# Nanobody mutants against a MurR/RpiR family regulator

The target was a MurR/RpiR family transcriptional regulator from Mesorhizobium.

Target sequence: MANVELLAARPVSQRPMPARNGRPTPPPTLVAALASGPKLVAKHPALGDFLRSRWADAAFMTATGMAEATGLPTTTLIRLLAALGYPNFRSFRDTVRAQLRST

Starting nanobody, numbered sequentially: EVQLVESGGGLVQPGRSLTLSCAASGFTVSNYVMGWYRQAPGKQRELVAAINSNGPIYIDSVRGRFTISRDNAKNSIYLQMNSLRPEDTALYYCARIGRVLSPGGSRQYWGQGTQVTVSS

In silico complex, binder last:
């Protein structure tokens, strides 16, 4: 019989760490990013809704595709993701893909 | 009730092919990110491939050898595995990826798994 599993092992809830030895800080987890920008997320409800309920779809998207899905100009999406701690779309998508890999 | 039933595993020699199937019920596969994960003895479960309406993604070690596909009419996903290697030996799970982001992680649904053994 198919099994209903509880939530996957708790994702590591991490704040970005200050750089050591000049290395860049790692990008935040999706949960941490949403927690760090509540006003920004509230101003952009389609983005907030996407991140809360369609996060895994981003693993399969271009920046343009996600911008269309959230109703934002692509440049606006990129600036908002940067404000959430993702310096570019690739950094954001890599974070999503890492979450998929860790289940 | 959400159910995922994997089948198609078996014992094969290196270089051979297998096709895994996953029949889903209780939800429509096209509405979700679906994936194949595998777990070898003593190792953590790892993603192999995932698919949504935009197409597939693969981990590097299987790219070019494995193909994930979806048949919406049969509410099923498949994993075609070509050029199998001993390191592909694992229990393979079909998964529905949780859509809701939460502090405790996403809620995933898994099948019982189907064993693939690649051995001389």
């Amino acid at each position: 019989m198919a099994n209903v599993e509880l939530l996957a092992a708790r994702p590591v809830s991490q704040r970005p760490m200050p750089a050591r030895n000049g290395r860049p800080t790692p990008p935040p987890t999706l949960v941490a990013a949403l927690a760090s920008g509540p006003k920004l997320v509230a101003k952009h409800p389609a983005l907030g809704d996407f991140l809360r309920s369609r996060w895994a779809d981003a693993a399969f998207m271009t920046a343009t595709g996600m911008a269309e899905a959230t109703g934002l100009p692509t440049t606006t999406l990129i600036r908002l993701l940067a404000a959430l701690g993702y310096p570019n779309f690739r950094s954001f998508r890599d974070t999503v893909r890492a979450q998929l890999r860790s289940t | 009730e959400v159910q995922l039933v994997e089948s198609g595993g078996g014992l094969v020699q290196p270089g051979r092919s297998l096709t895994l199937s996953c029949a889903a019920s209780g939800f429509t596969v096209s509405n979700y990110v679906m994936g194949w994960y595998r777990q070898a003895p003593g190792k953590q479960r790892e993603l192999v491939a995932a698919i949504n309406s935009n197409g597939p993604i693969y981990i590097d070690s299987v790219r070019g050898r494995f193909t994930i596909s979806r048949d919406n009419a049969k509410n099923s996903i498949y994993l075609q595995m070509n050029s199998l290697r001993p390191e592909d030996t694992a229990l393979y799970y079909c998964a529905r990826i949780g859509r809701v982001l939460s502090p405790g992680g996403s809620r995933q649904y898994w099948g019982q798994g189907t064993q693939v053994t690649v051995s001389s």

Every structure and outcome here reflects a computational model's reading of the interface, and none was measured.

Mutant 1. Isoleucine in place of the nanobody's Gly55 and Gly104, with methionine in place of Tyr109, was predicted to be severely damaging. Gly55 had only grazed target Phe60, and the other two had no steady contact. The mutant could not be placed reliably, which lost contacts did not explain; the glycines may have allowed necessary loop shapes.

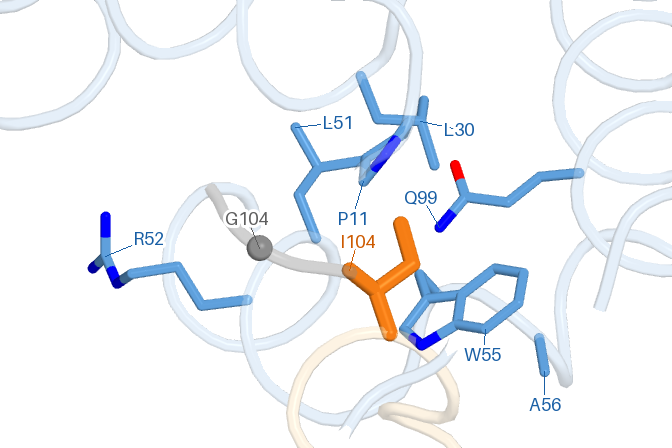
Isoleucine (orange) in place of Gly104 (gray), overlaid on the earlier pose near target Leu30, Arg52 and Trp55 (blue). Dashes in these pictures mark polar contacts in a single prediction; the text follows the consensus of the predictions, so the two can differ.

Mutant 2. With serine in place of Gly98, tryptophan in place of Arg99 and isoleucine in place of Ser106, predicted affinity fell. Trp99 added packing and backbone hydrogen bonds with target Ser53 and Arg54, and contacts appeared along the target's N-terminus. Ile106, lacking a hydroxyl, lost the hydrogen bond to target Trp55, which may have outweighed these gains.

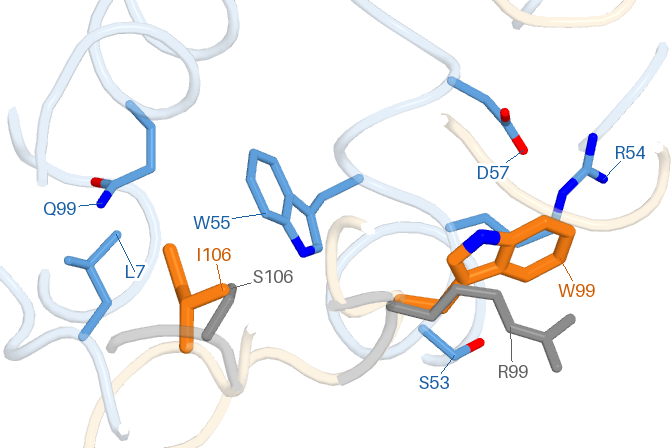
Trp99 and Ile106 near target Ser53, Arg54 and Trp55.

Mutant 3. Phenylalanine in place of Pro56, leucine in place of Ile97 and tyrosine in place of Gly104 were predicted to be very harmful. Ile97 had rested against target Trp55 and Leu100, where leucine's different branching might fit poorly, but no dependable complex emerged to show the cause.

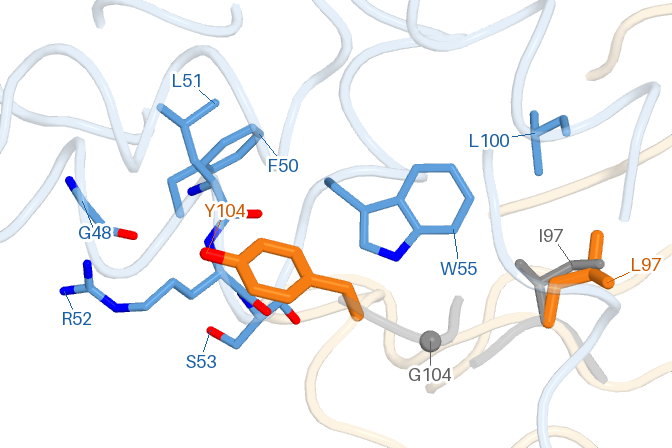
Tyr104 and Leu97 on the earlier pose, near target Arg52, Trp55 and Leu100.

Mutant 4. Leucine in place of Asn52, tyrosine in place of Gly104 and methionine in place of Arg107 sharply lowered predicted affinity, leaving the binding mode unresolved. Asn52 had lain against target Phe60 and hydrogen-bonded to target Asp57, a bond leucine's side chain cannot make.

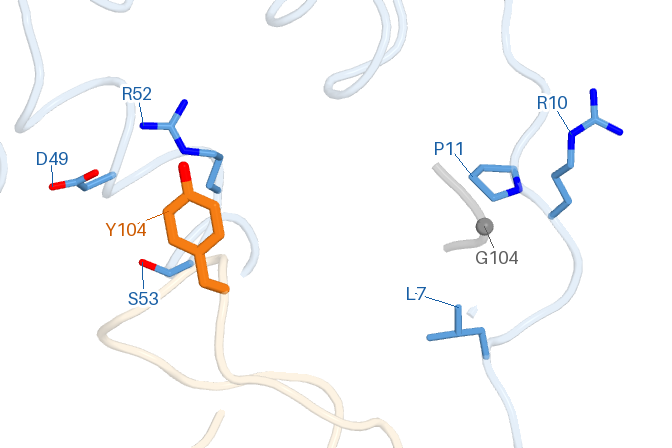
Tyr104 on the earlier pose, near target Asp49, Arg52 and Ser53.

Mutant 5. Serine in place of both Gly98 and Arg99, with glycine in place of Ser102, was predicted to be advantageous and gave the new working design. Both new serines kept backbone hydrogen bonds to target Trp55, and Ser99 added packing and a backbone bond with target Arg54. Nanobody Ile59 reached target Arg101, while some packing against target Trp55 and Asp57 disappeared. Better backbone pairing by CDR3, the third binding loop, may have supplied the benefit.

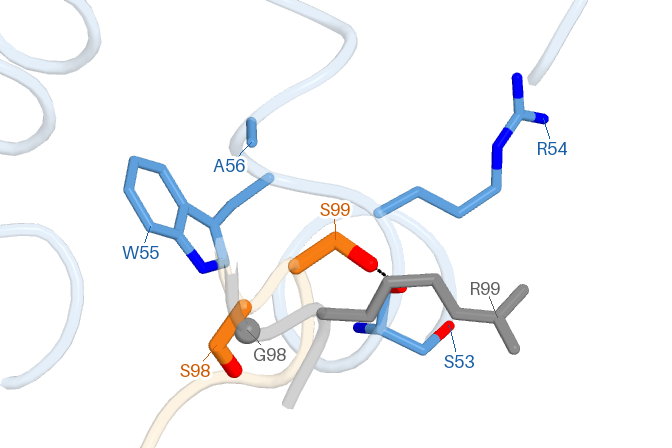
Ser98 and Ser99 beside target Arg54 and Trp55.

Mutant 6. Glutamate in place of Asn52, with leucine in place of Ile57 and Ser99, was predicted to be highly damaging. No reliable complex formed. Glutamate would have brought a negative charge near target Asp57, while the leucines could have disturbed packing against target Phe60, Arg97 and Arg54.

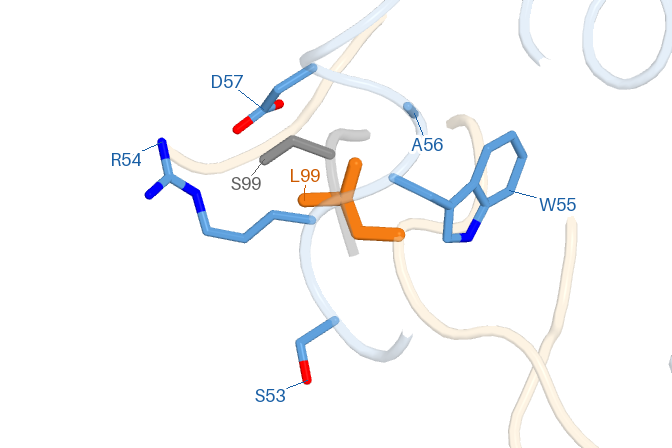
Leucine in place of Ser99 near target Arg54 and Trp55.

Mutant 7. With methionine in place of Ile51, alanine in place of Ile59 and glycine in place of Leu101, predicted affinity rose, and all three mutations were carried forward. Leu101's contacts with target Leu30, Val31, Arg52 and Trp55 vanished, as did Ile59's with target Arg101 and Ser99's bonds to target Arg54 and Trp55. The nanobody shifted: its Ala50 moved from target Phe60 to Leu100, its Val33 regained target Asp57, and its Ile57 reached target Ala59. Smaller side chains may have allowed better seating overall.

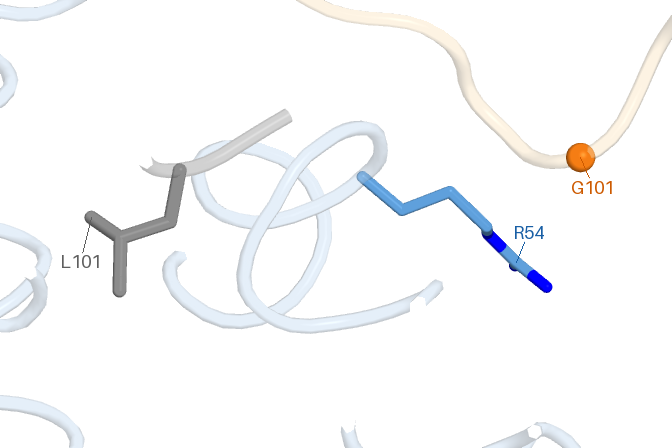
Glycine in place of Leu101 near target Arg54, with the old nanobody overlaid on the new pose.

Mutant 8. Leucine in place of Ile57 and tyrosine in place of Ser106 were predicted to be harmful. Leu57 still met target Ala59, Phe60 and Arg97, while Tyr106 kept target Ser53 and added Arg52. Nanobody Arg45 also gained a salt bridge to target Glu5, so the contacts did not account for the decline.

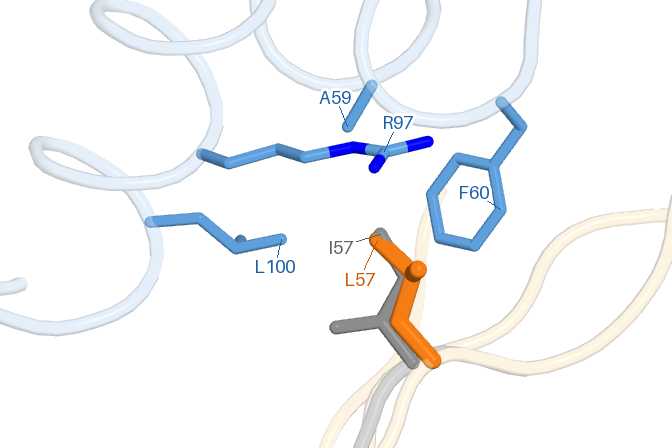
Leucine in place of Ile57 beside target Ala59, Phe60 and Arg97.

Mutant 9. Phenylalanine in place of Ala50, histidine in place of Ser99 and tryptophan in place of Gln108 made predicted affinity fall steeply, with no trustworthy placement. Ala50's methyl group had already reached target Leu100, so a ring there may have crowded the interface.

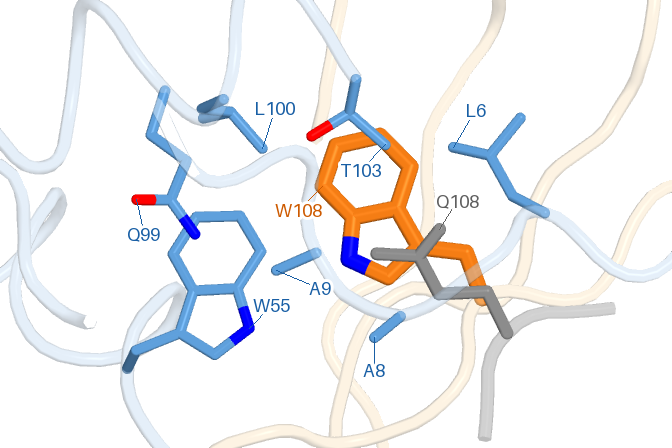
Trp108 on the earlier pose, near target Trp55 and Thr103.

Mutant 10. Leucine in place of Asn52, valine in place of Ile97 and phenylalanine in place of Tyr109 were predicted to be strongly damaging. The complex was left uncertain. Plausible causes were the removal of Asn52's bond to target Asp57 and valine's shorter reach toward target Trp55 and Leu100.

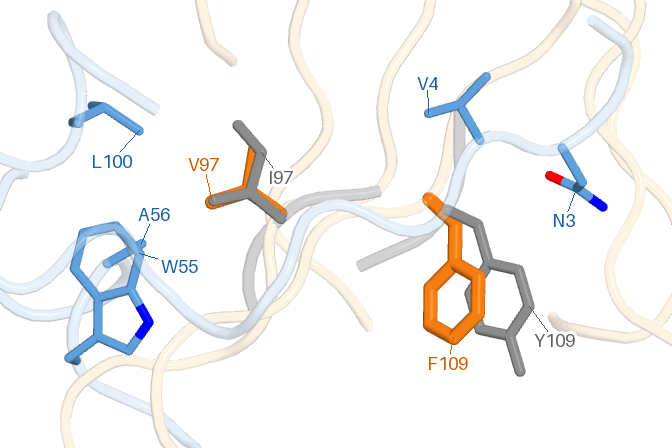
Val97 and Phe109 on the earlier pose, near target Val4, Trp55 and Leu100.

Mutant 11. Aspartate in place of Asn54 and proline in place of Gly101 lowered predicted affinity. Asp54 stayed peripheral, while Pro101 recovered packing against target Leu30, Arg52 and Trp55. The nanobody moved, however, separating its Ala50 from target Leu100 and its Ile57 from target Ala59. This suggested that the seating gained in mutant 7 mattered more.

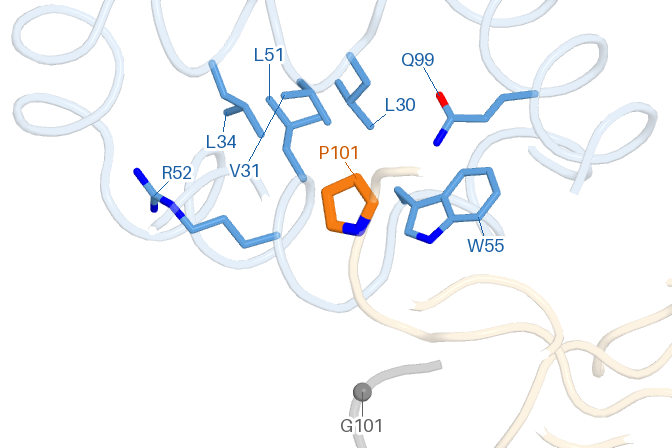
Proline in place of Gly101 near target Leu30, Arg52 and Trp55, with the old nanobody overlaid on the new pose.

Mutant 12. Methionine in place of Ile57 and arginine in place of Ser99 were predicted to be very harmful, and no convincing arrangement emerged. Ser99 had bonded to target Ser53 through its backbone, which arginine could also offer. Ile57 had fitted against target Ala59, Phe60 and Arg97, where flexible methionine may have sat poorly.

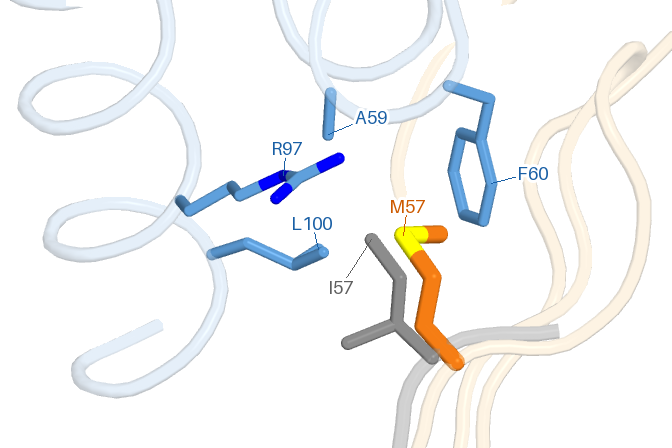
Met57 on the earlier pose, near target Ala59, Phe60 and Arg97.

Mutant 13. With tryptophan in place of Val33, tyrosine in place of Pro56 and methionine in place of Arg107, predicted affinity dropped sharply. The nanobody found no dependable position. Val33 had nestled against target Ala56, Asp57 and Phe60, probably leaving too little room for an indole ring.

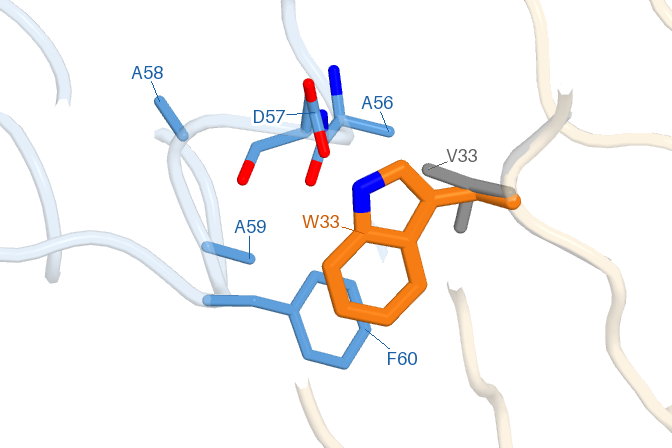
Trp33 on the earlier pose, near target Ala56, Asp57 and Phe60.

Mutant 14. Leucine in place of Pro56 and arginine in place of Ser99 were predicted to be helpful, and this became the working design. Arg99 kept the backbone bond to target Ser53, lay against target Arg54 and formed a salt bridge with target Asp49, which the starting arginine had not made. Leu56, like proline, only brushed target Phe60. The charge pair was the likelier benefit, though it was not isolated, and the result pointed to Met57 as the liability in mutant 12.

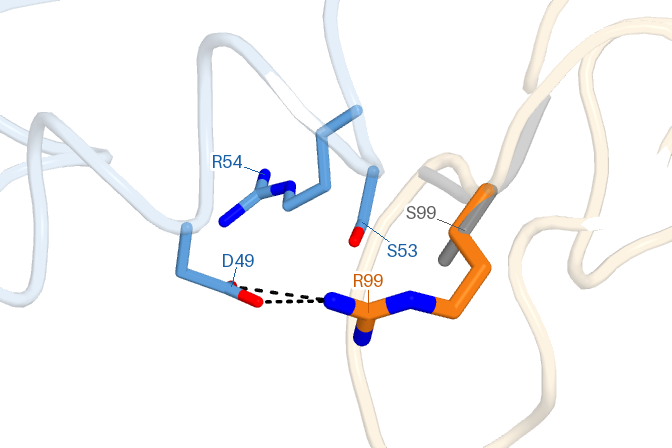
Arginine in place of Ser99 beside target Asp49, Ser53 and Arg54.

Mutant 15. Leucine in place of Ala50, serine in place of Gly55 and valine in place of Ile57 were predicted to be severely damaging, with no credible complex. Leucine may have been too large beside target Leu100, or valine too short to cover target Ala59 and Phe60.

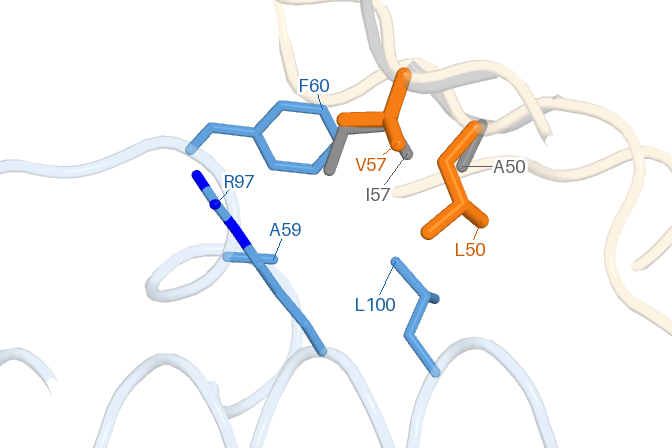
Val57 and Leu50 on the earlier pose, near target Phe60 and Leu100.

Mutant 16. Phenylalanine in place of Ile97, asparagine in place of Ser98 and glutamine in place of Ser106 caused a large fall in predicted affinity. Phe97 kept target Trp55 and Leu100 and added Ala56, but Asn98 traded a hydrogen bond with target Ala56 for one with Trp55, and Gln106 lost target Ser53. The nanobody shifted, perhaps pushed by the ring, breaking framework hydrogen bonds to target Arg101 and Thr103.

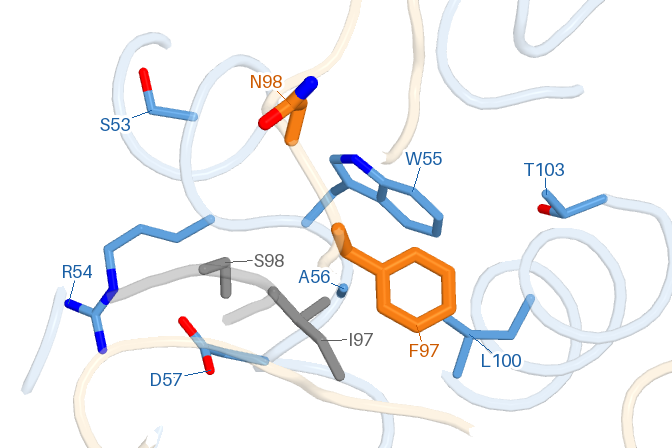
Phe97 and Asn98 near target Trp55, Ala56 and Leu100.

Mutant 17. Leucine in place of Val33, phenylalanine in place of Met51 and asparagine in place of Arg99 were predicted to be highly harmful. In a shifted pose, Leu33 retained only target Phe60, and Phe51 remained marginal. Asn99 hydrogen-bonded to target Trp55 and Ala56 but lost the salt bridge. New CDR3 contacts with target Leu30, Leu34 and Arg52 apparently did not compensate.

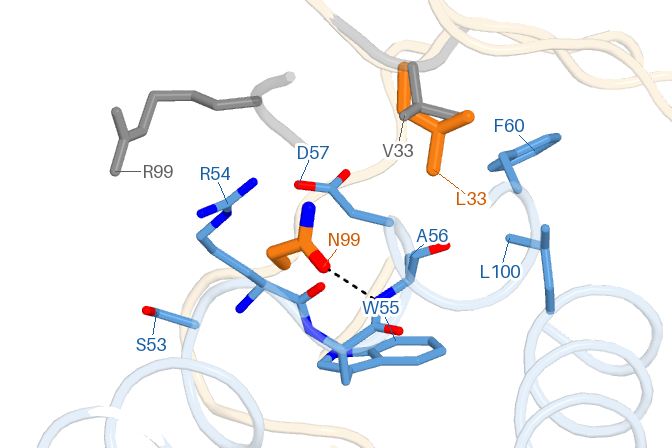
Asn99 and Leu33 near target Trp55, Ala56 and Phe60, with the old nanobody overlaid on the new pose.

Mutant 18. With leucine in place of Val33, threonine in place of Arg99 and proline in place of Gly101, predicted affinity fell steeply, and placement was uncertain. Threonine could not pair charges with target Asp49, and the other two mutations had each appeared in an unfavorable mutant, so any of them could have contributed.

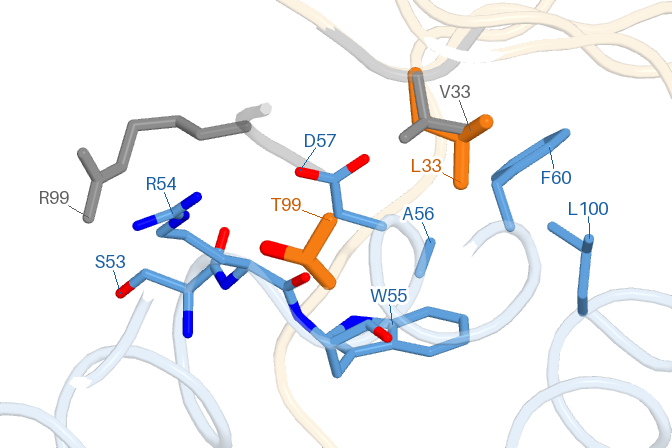
Thr99 and Leu33 on the earlier pose, near target Arg54, Asp57 and Phe60.

Mutant 14 was the best overall, with a confidently modelled interface and a predicted standing far above the start. It carried Met51, Leu56, Ala59, Ser98, Gly101 and Gly102, with the original Arg99 restored.

Final sequence: EVQLVESGGGLVQPGRSLTLSCAASGFTVSNYVMGWYRQAPGKQRELVAAMNSNGLIYADSVRGRFTISRDNAKNSIYLQMNSLRPEDTALYYCARISRVGGPGGSRQYWGQGTQVTVSS

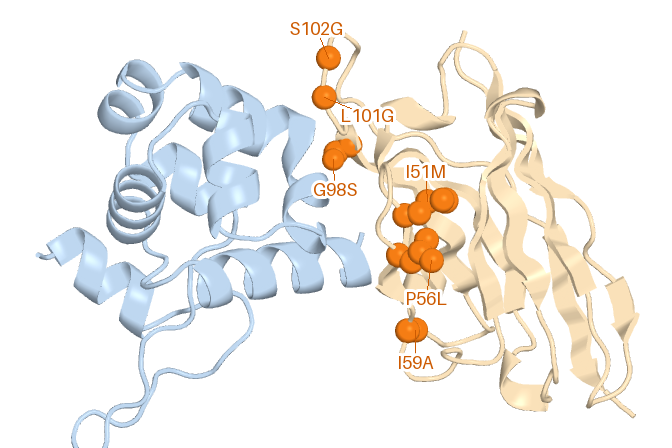
The final complex, with the target pale blue, the nanobody pale orange and side chains that differ from the start as orange spheres.

The predictions favored compact hydrophobic side chains at the center of the nanobody's interface: Val33 and Ile57 against target Phe60, Ala50 against target Leu100, and Ile97 against target Trp55 and Leu100. Around these they favored neutral Asn52 bonding to target Asp57, small polar Ser98 bonding to the backbone of target Ala56, and positive Arg99 pairing with target Asp49. Framework residues Tyr37, Arg45, Leu47 and Trp110 held the target's C-terminal end.

The predictions argued against enlarging nanobody positions 33, 50 or 106, reshaping Ile57 or Ile97, and replacing Asn52 or the glycines at 55, 101 and 104, although each of these changes was tested only alongside others. Added contacts with the target's N-terminus or its Leu30 patch never accompanied a predicted gain, so preserving the central fit was favored over extending the interface.